Scientist: The target is a DUF1871 domain-containing protein from Bacillales: MDTIEINHFAADLLERWDPFDQGPGAYETEIADVIAALHEAAHPSELAERIRLIYEHSYEFWIPHEVCMDISYKLIALKYGAGSPL

The starting antibody Fv, numbered sequentially along each chain, is: VH: EVQLVQSGAEVKKPGASVKVSCKASGYTFTSRALHWVRQAPGQGLEWIGGINPGKGFIKYRQKFQGRVTMTADTSTSTVYMELSSLRSEDTAVYYCARNLRIKSGGDLVLSGFVWGQGTLVTVSS VL: DVQVTQSPSSLSASVGDRVTITCRSSQSLHSSDIYRYLSWYLHKPGKAPQLLIYELSKRFSGVPDRFSGSGSGTDFTLTISSLQPEDFATYYCMQASFQPVTFGQGTKVEIK

Structure prediction before any mutation:
Amino acid sequence: MDTIEINHFAADLLERWDPFDQGPGAYETEIADVIAALHEAAHPSELAERIRLIYEHSYEFWIPHEVCMDISYKLIALKYGAGSPL
Amino acid sequence: EVQLVQSGAEVKKPGASVKVSCKASGYTFTSRALHWVRQAPGQGLEWIGGINPGKGFIKYRQKFQGRVTMTADTSTSTVYMELSSLRSEDTAVYYCARNLRIKSGGDLVLSGFVWGQGTLVTVSS
Amino acid sequence: DVQVTQSPSSLSASVGDRVTITCRSSQSLHSSDIYRYLSWYLHKPGKAPQLLIYELSKRFSGVPDRFSGSGSGTDFTLTISSLQPEDFATYYCMQASFQPVTFGQGTKVEIK
Repeated sequence: MDTIEINHFAADLLERWDPFDQGPGAYETEIADVIAALHEAAHPSELAERIRLIYEHSYEFWIPHEVCMDISYKLIALKYGAGSPL
Repeated sequence: EVQLVQSGAEVKKPGASVKVSCKASGYTFTSRALHWVRQAPGQGLEWIGGINPGKGFIKYRQKFQGRVTMTADTSTSTVYMELSSLRSEDTAVYYCARNLRIKSGGDLVLSGFVWGQGTLVTVSS
Repeated sequence: DVQVTQSPSSLSASVGDRVTITCRSSQSLHSSDIYRYLSWYLHKPGKAPQLLIYELSKRFSGVPDRFSGSGSGTDFTLTISSLQPEDFATYYCMQASFQPVTFGQGTKVEIK
């Protein structure tokens, strides 16, 4: 996948991810920051830390690390799911 | 200077409700969440829940779900915590607390609280 | 919920003593290589709790260097290298690695 496709699928995935039960459209700024972090991160644990910091900064409630790890695996898979052509 | 000023001590009977206020100053009220923590006599500190007035987000610790209500009044920069169906075990000092953001490795991390002075709530027959 | 349990519940000490307080969590707070959400507070009656140590071992602004924190896994310590008159208080550890945030039951440090 190219960068535009990665960003599109990542935004779609993150719009469905609602860790604070806020409903649709609540996390536009956070999603943008997570997508930027996705392109910097090499593996899920690194991205999970960034996601935790981004959402905790916005809401000022602690979010469990394992919840952030779950979404991080899915996002990293988008980045590395563009494997060799068949 | 950040200040959190709480309402005065309360004495209540079992089964009643109490509403504690916390007036915030020294920062943009809607930019930060406020939390409530209590300490019963001879016990440790216990997180009750919190409210983010700017996000309209409220979360309660499961133990208090159904008995606690938190509200905010942005016109007075005040949050309220109401605890209903009071029992003697609810006797405690109740603190409001705002998150403290601490710079760590280029990040701003939620590493602690700025606290109000506390409000003693006594529940006795 | 992740429990944090302090020991001792109380201790008596003299000015100048070395004091060590332990905090044990029911689960490892280390979810990667960081203990970002372990902290220690000092609390005196009639006062708000005061942050001493954040991120396991970092002193908060204005905290004297006689206070230090350490630990790993489930076992954490606060050390006061030379107790001063103003250090007689109750001390709490706090974890925010897991929800809900939890505090130790406290350790009261009293004058001998």

Every structure and outcome here comes from computational prediction rather than measurement.

True or false: heavy-chain F57Y/light-chain Y37R would outperform the starting design in binding the target.

Colleague: True, it is predicted to, and it becomes the incumbent. Heavy-chain Y57 keeps the contacts with target F20, Y59 and F61 and also reaches Q22. Light-chain R37 turns a hydrogen bond with target E56 into a salt bridge, though it leaves W62 and sits near the like charge of R52. Either mutation could be responsible, since they arrive together.

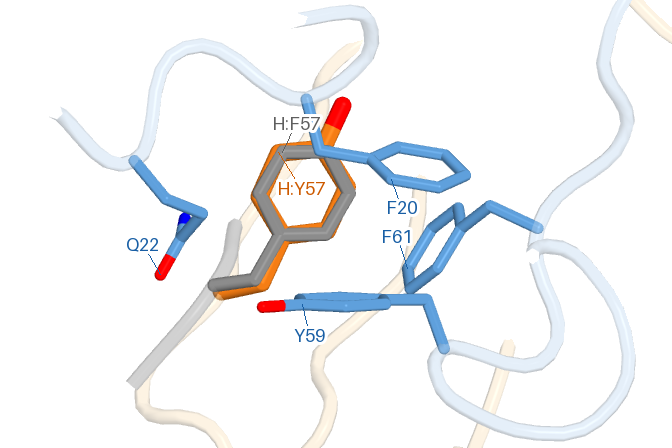
Heavy-chain F57Y beside target F20, Q22, Y59 and F61, with the old side chain gray, the new one orange and target residues blue. The close-ups each come from a single predicted structure, whose polar contacts are dashed; a bond that most other predictions lack is treated as absent in the text.

Scientist: Should heavy-chain Y57M be considered a downgrade from the incumbent?

Colleague: No, the prediction is essentially a lateral move, so tyrosine stays. Methionine meets the same target residues, F20, Q22, Y59 and F61, which suggests that a flexible hydrophobic side chain can stand in for a ring on this largely aromatic patch.

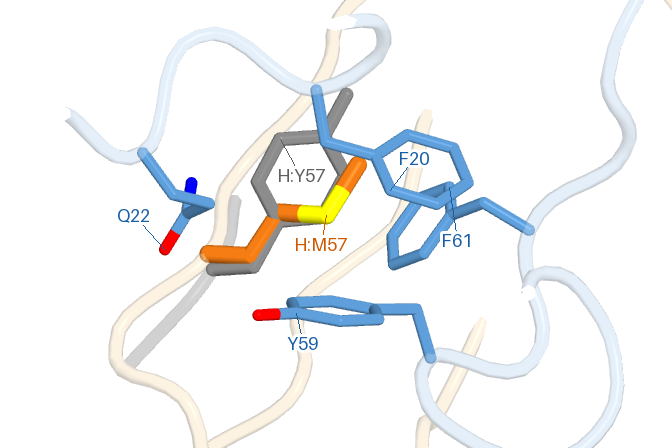
Heavy-chain Y57M with target F20, Q22, Y59 and F61.

Scientist: Is the interaction likely to be reinforced by heavy-chain K59L?

Colleague: No, it is modelled as unchanged, and lysine stays. Both side chains rest against target F61, so lysine's hydrocarbon stem may already supply what leucine offers. Nearby, heavy-chain L108 gains target H57 and E60, while heavy-chain D107 and V109 leave target L53.

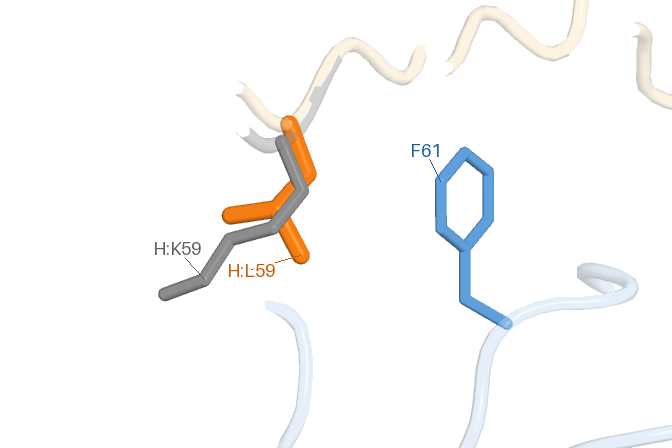
Heavy-chain K59L next to target F61.

Scientist: Can the heavy-chain N99Q mutant out-bind the incumbent?

Colleague: No, it is predicted to fall short and is set aside. This CDR-H3 asparagine lies against target E60, whereas glutamine meets target W62 instead. The amide is the same, so the extra methylene probably makes the side chain too long for its place beside the glutamate.

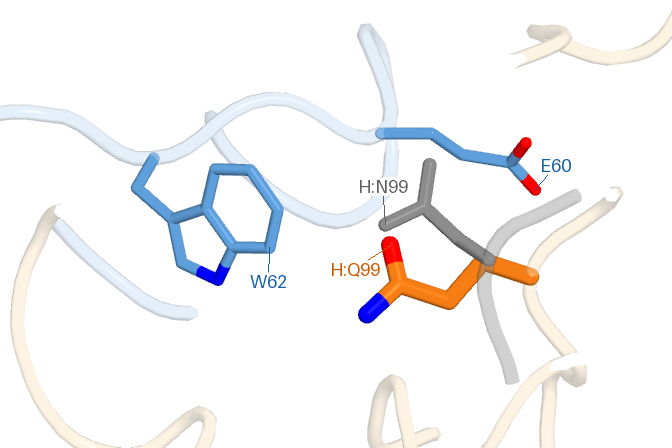
Heavy-chain N99Q with target E60 and W62.

Scientist: With light-chain H30S/A96E, does the binder become less sticky toward the target?

Colleague: No, it is expected to be about equally sticky, and neither mutation is kept. Serine gives up the histidine's contact with target H65, and glutamate only grazes target W62, where alanine sits snugly. The salt bridge from light-chain R36 to target E49 also goes. The contacts don't explain why these losses cost so little.

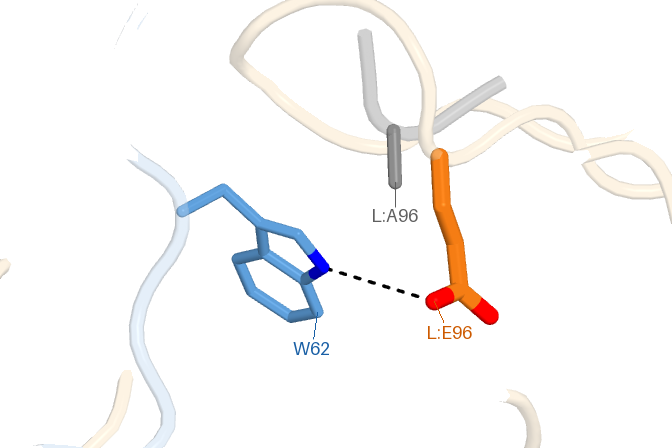
Light-chain A96E beside target W62.

Scientist: Does light-chain P100T weaken binding?

Colleague: No, it strengthens predicted binding and joins the incumbent. The CDR-L3 proline has no lasting target contact, and threonine only brushes target W62. Elsewhere, heavy-chain N99 gains hydrogen bonds to the side chain and backbone of target E60, while heavy-chain H35 loses its bond to that backbone. The benefit may be indirect, with the removal of a rigid proline letting the loops settle differently.

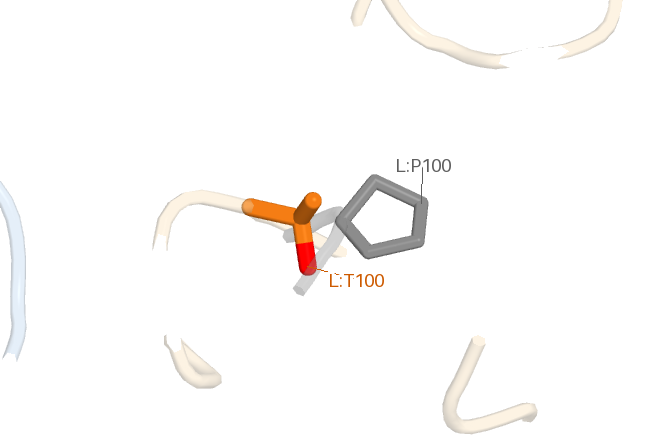
Light-chain P100T, with the old binder laid onto the new pose and no target residue close enough to draw.

Scientist: True or false: the light-chain F98Y mutant would outperform the incumbent.

Colleague: False, the two are predicted to tie, so phenylalanine stays. Both rings lie against target I63 and P64. Tyrosine also reaches target V67 and trades packing against P19 for a hydrogen bond to its backbone, which may only repay the cost of taking the hydroxyl out of water.

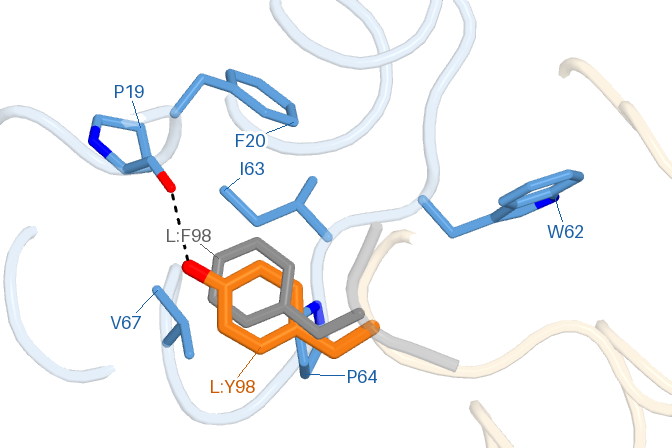
Light-chain F98Y among target P19, F20, W62, I63, P64 and V67.

Scientist: Would heavy-chain V109E count as a downgrade?

Colleague: No, it is a predicted upgrade and is carried forward. Valine makes no consistent target contact in the incumbent, whereas glutamate forms a salt bridge with target R52. That pairing seems to outweigh the nearby negative charges of target E49 and E56. The backbone of heavy-chain L108 also gains a hydrogen bond to target H57.

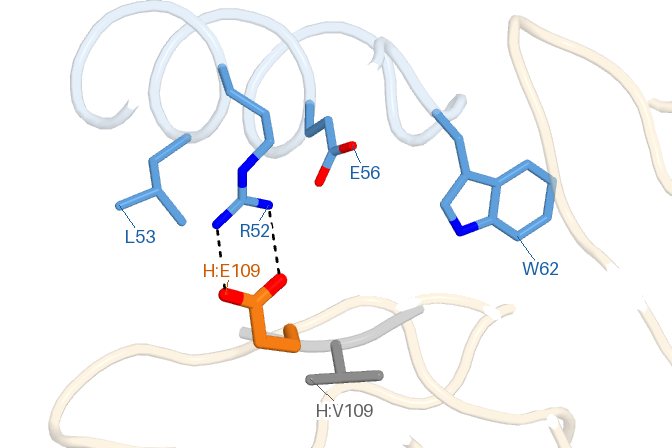
Heavy-chain V109E with target R52, L53, E56 and W62.

Scientist: Is heavy-chain G50H likely to reinforce the interaction?

Colleague: No, it is predicted to undermine it severely, so glycine stays. Glycine scarcely reaches target F61, while histidine presses against it. Meanwhile, heavy-chain A33 loses that ring and heavy-chain R32 loses target E60. The space left by glycine probably lets the target loop seat properly, so an added contact here can mean crowding.

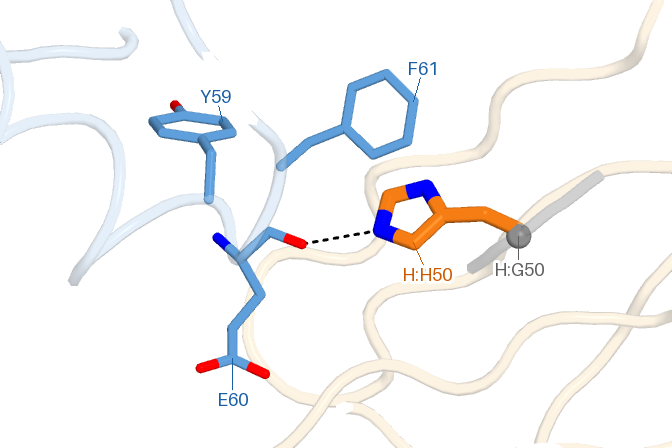
Heavy-chain G50H beside target Y59, E60 and F61.

Scientist: Can the light-chain R37G mutant out-bind the incumbent?

Colleague: No, it ties in the predictions, and arginine is retained. Glycine gives up the salt bridge with target E56 and most of the contact with W62, but also removes a positive charge near target R52. Heavy-chain R32 gains a salt bridge with target E60 as well. These changes may cancel, leaving light-chain R37 dispensable in this setting.

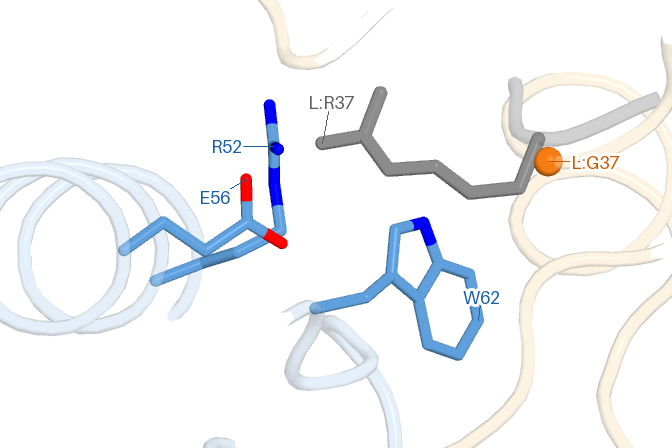
Light-chain R37G with target R52, E56 and W62.

Scientist: Does heavy-chain D107E make the binder less sticky?

Colleague: No, its computed stickiness is about the same, so aspartate stays. Either acid touches target L53, and the longer one finds no charged partner, so the extra reach apparently buys nothing.

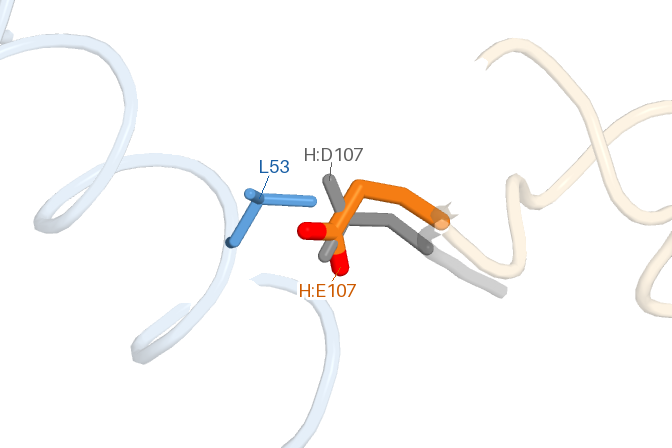
Heavy-chain D107E next to target L53.

Scientist: Does heavy-chain K55D weaken binding?

Colleague: Yes, predicted binding is far weaker, and the mutant is dropped. Lysine forms a salt bridge with target E30, hydrogen-bonds to S58 and lies along S58 and Y59. The mutant cannot be placed reliably on the target, so its contacts are unknown. A short acid would plausibly lose those interactions and repel target E30.

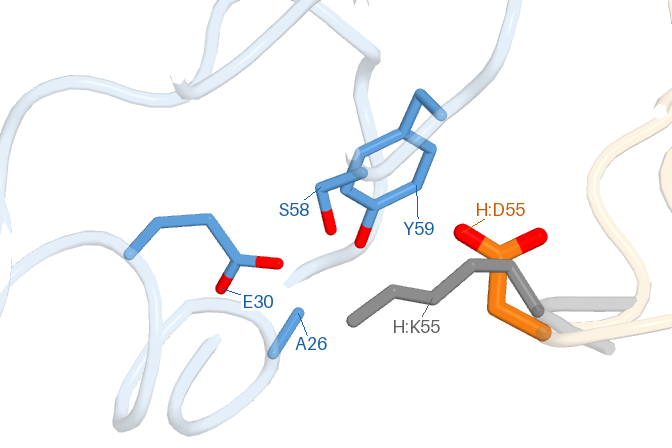
Heavy-chain K55D laid onto the incumbent's pose, with target A26, E30, S58 and Y59.

Scientist: True or false: heavy-chain K55Q would outperform the incumbent.

Colleague: False, it is predicted to underperform by a wide margin, so lysine stays. Again, the bound arrangement is too uncertain to read. Glutamine is neutral and can hydrogen-bond, so repulsion alone cannot explain both mutants. The likelier common cause is losing the long, positive side chain that pairs with target E30.

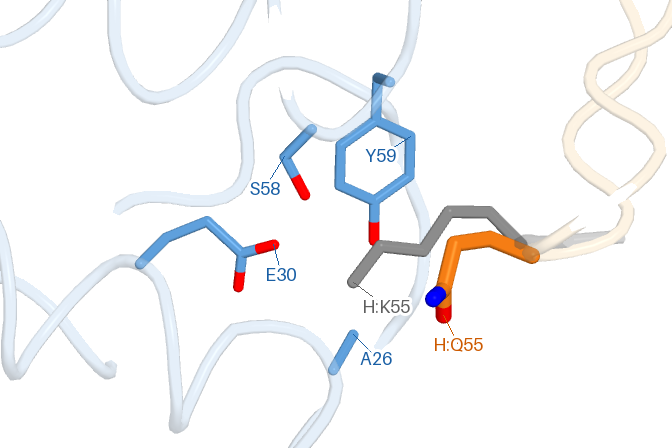
Heavy-chain K55Q superimposed on the incumbent's pose, with target A26, E30, S58 and Y59.

Scientist: Should we consider heavy-chain Y57A a downgrade?

Colleague: Yes, it is a predicted downgrade and is not kept. Alanine still touches target Y59 and F61 but no longer reaches F20 or Q22. A methyl group probably covers too little of the patch that tyrosine and methionine span, and offers nothing in exchange.

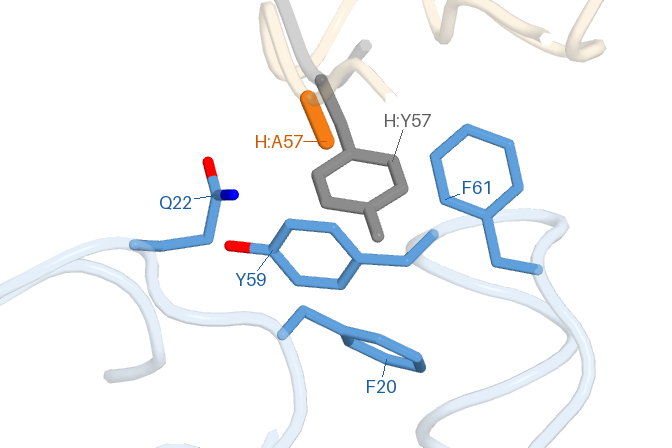
Heavy-chain Y57A with target F20, Q22, Y59 and F61.

Scientist: Is the interaction likely to be reinforced by heavy-chain Y57N?

Colleague: No, the prediction leaves it much as it is, and tyrosine remains. Asparagine loses target F20, Q22 and F61, but stays against Y59 and hydrogen-bonds to its backbone. That bond, which alanine's side chain cannot make, may compensate for the smaller surface. Size alone does not seem to decide this position.

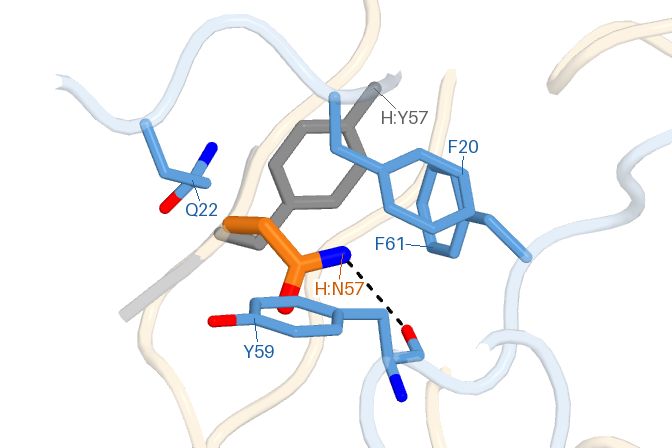
Heavy-chain Y57N with target F20, Q22, Y59 and F61.

Scientist: Can the light-chain S97I mutant out-bind the incumbent?

Colleague: No, it is modelled as a tie, so serine stays. Serine skims target W62, and isoleucine only skims W62 and P64, apparently burying little of its added bulk. Its neighbours trade contacts: light-chain Q99 gains target F61, while light-chain F98 loses target P19 and I63.

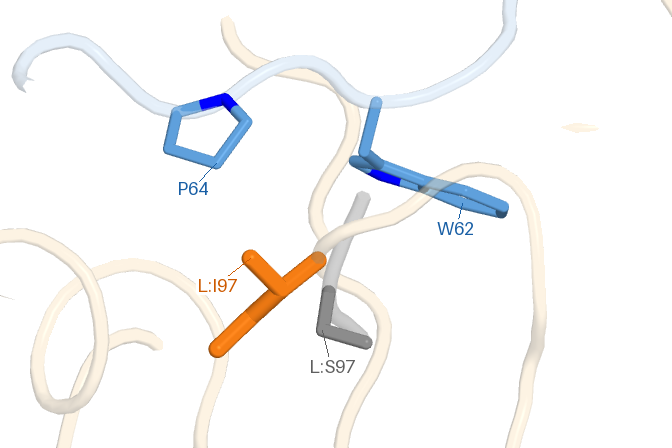
Light-chain S97I beside target W62 and P64.

Scientist: With heavy-chain G50R, does the binder become less sticky?

Colleague: Yes, it is predicted to be far less sticky, and glycine is kept. Arginine lies against target F61, which glycine hardly touches, and the binder shifts on the target. Heavy-chain A33 loses target F61, heavy-chain H35 loses target W62, and heavy-chain K55 loses its hydrogen bond to target S58. As with histidine, bulk is the likely problem.

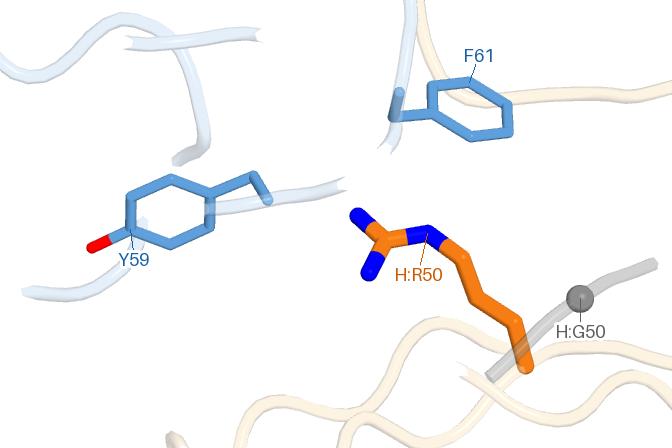
Heavy-chain G50R next to target Y59 and F61.

Scientist: Does light-chain F98Y weaken binding now that the incumbent carries heavy-chain V109E?

Colleague: No, predicted binding again looks unaffected, and phenylalanine stays. Both rings contact target I63, P64 and V67. Tyrosine once more swaps packing against target P19 for a hydrogen bond to its backbone, seemingly an even exchange in either background.

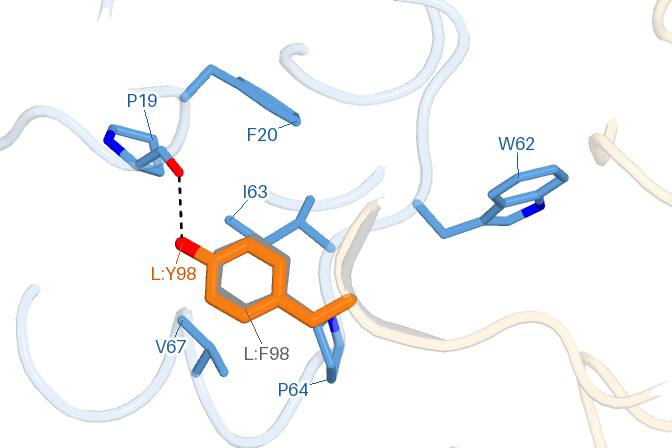
Light-chain F98Y with target P19, F20, W62, I63, P64 and V67.

Scientist: Which design comes out best overall?

Colleague: The one carrying heavy-chain F57Y/V109E and light-chain Y37R/P100T. It is predicted to bind far better than the starting design, with a confidently modelled interface. Its sequence is: VH: EVQLVQSGAEVKKPGASVKVSCKASGYTFTSRALHWVRQAPGQGLEWIGGINPGKGYIKYRQKFQGRVTMTADTSTSTVYMELSSLRSEDTAVYYCARNLRIKSGGDLELSGFVWGQGTLVTVSS VL: DVQVTQSPSSLSASVGDRVTITCRSSQSLHSSDIYRRLSWYLHKPGKAPQLLIYELSKRFSGVPDRFSGSGSGTDFTLTISSLQPEDFATYYCMQASFQTVTFGQGTKVEIK

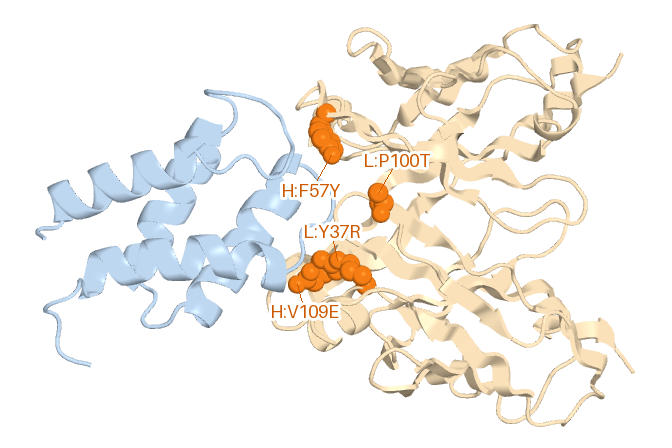
The whole final complex, with the target pale blue, the binder pale orange and side chains that differ from the start as orange spheres.

Scientist: What does this target want from a binder?

Colleague: The predictions favor a close fit around the target's E60, F61 and W62 loop. Target E60 takes a salt bridge from heavy-chain R101 and hydrogen bonds from heavy-chain N99, where asparagine is preferred to glutamine. The two rings rest against heavy-chain A33, H35, L110 and F113 and light-chain A96 and V101. Glycine at heavy-chain 50 appears to leave the room this requires.

Around that core, they favor lysine at heavy-chain 55 for target E30, glutamate at heavy-chain 109 for target R52, and threonine over proline at light-chain 100. Heavy-chain 57 seems to need either enough surface to cover the aromatic patch or a hydrogen bond to the target backbone. Heavy-chain 59 and 107 and light-chain 30, 37, 96, 97 and 98 tolerate the substitutions tried.

The predictions argue against bulk at heavy-chain 50, loss of the positive charge at heavy-chain 55, a longer amide at heavy-chain 99, and trimming heavy-chain 57 to alanine.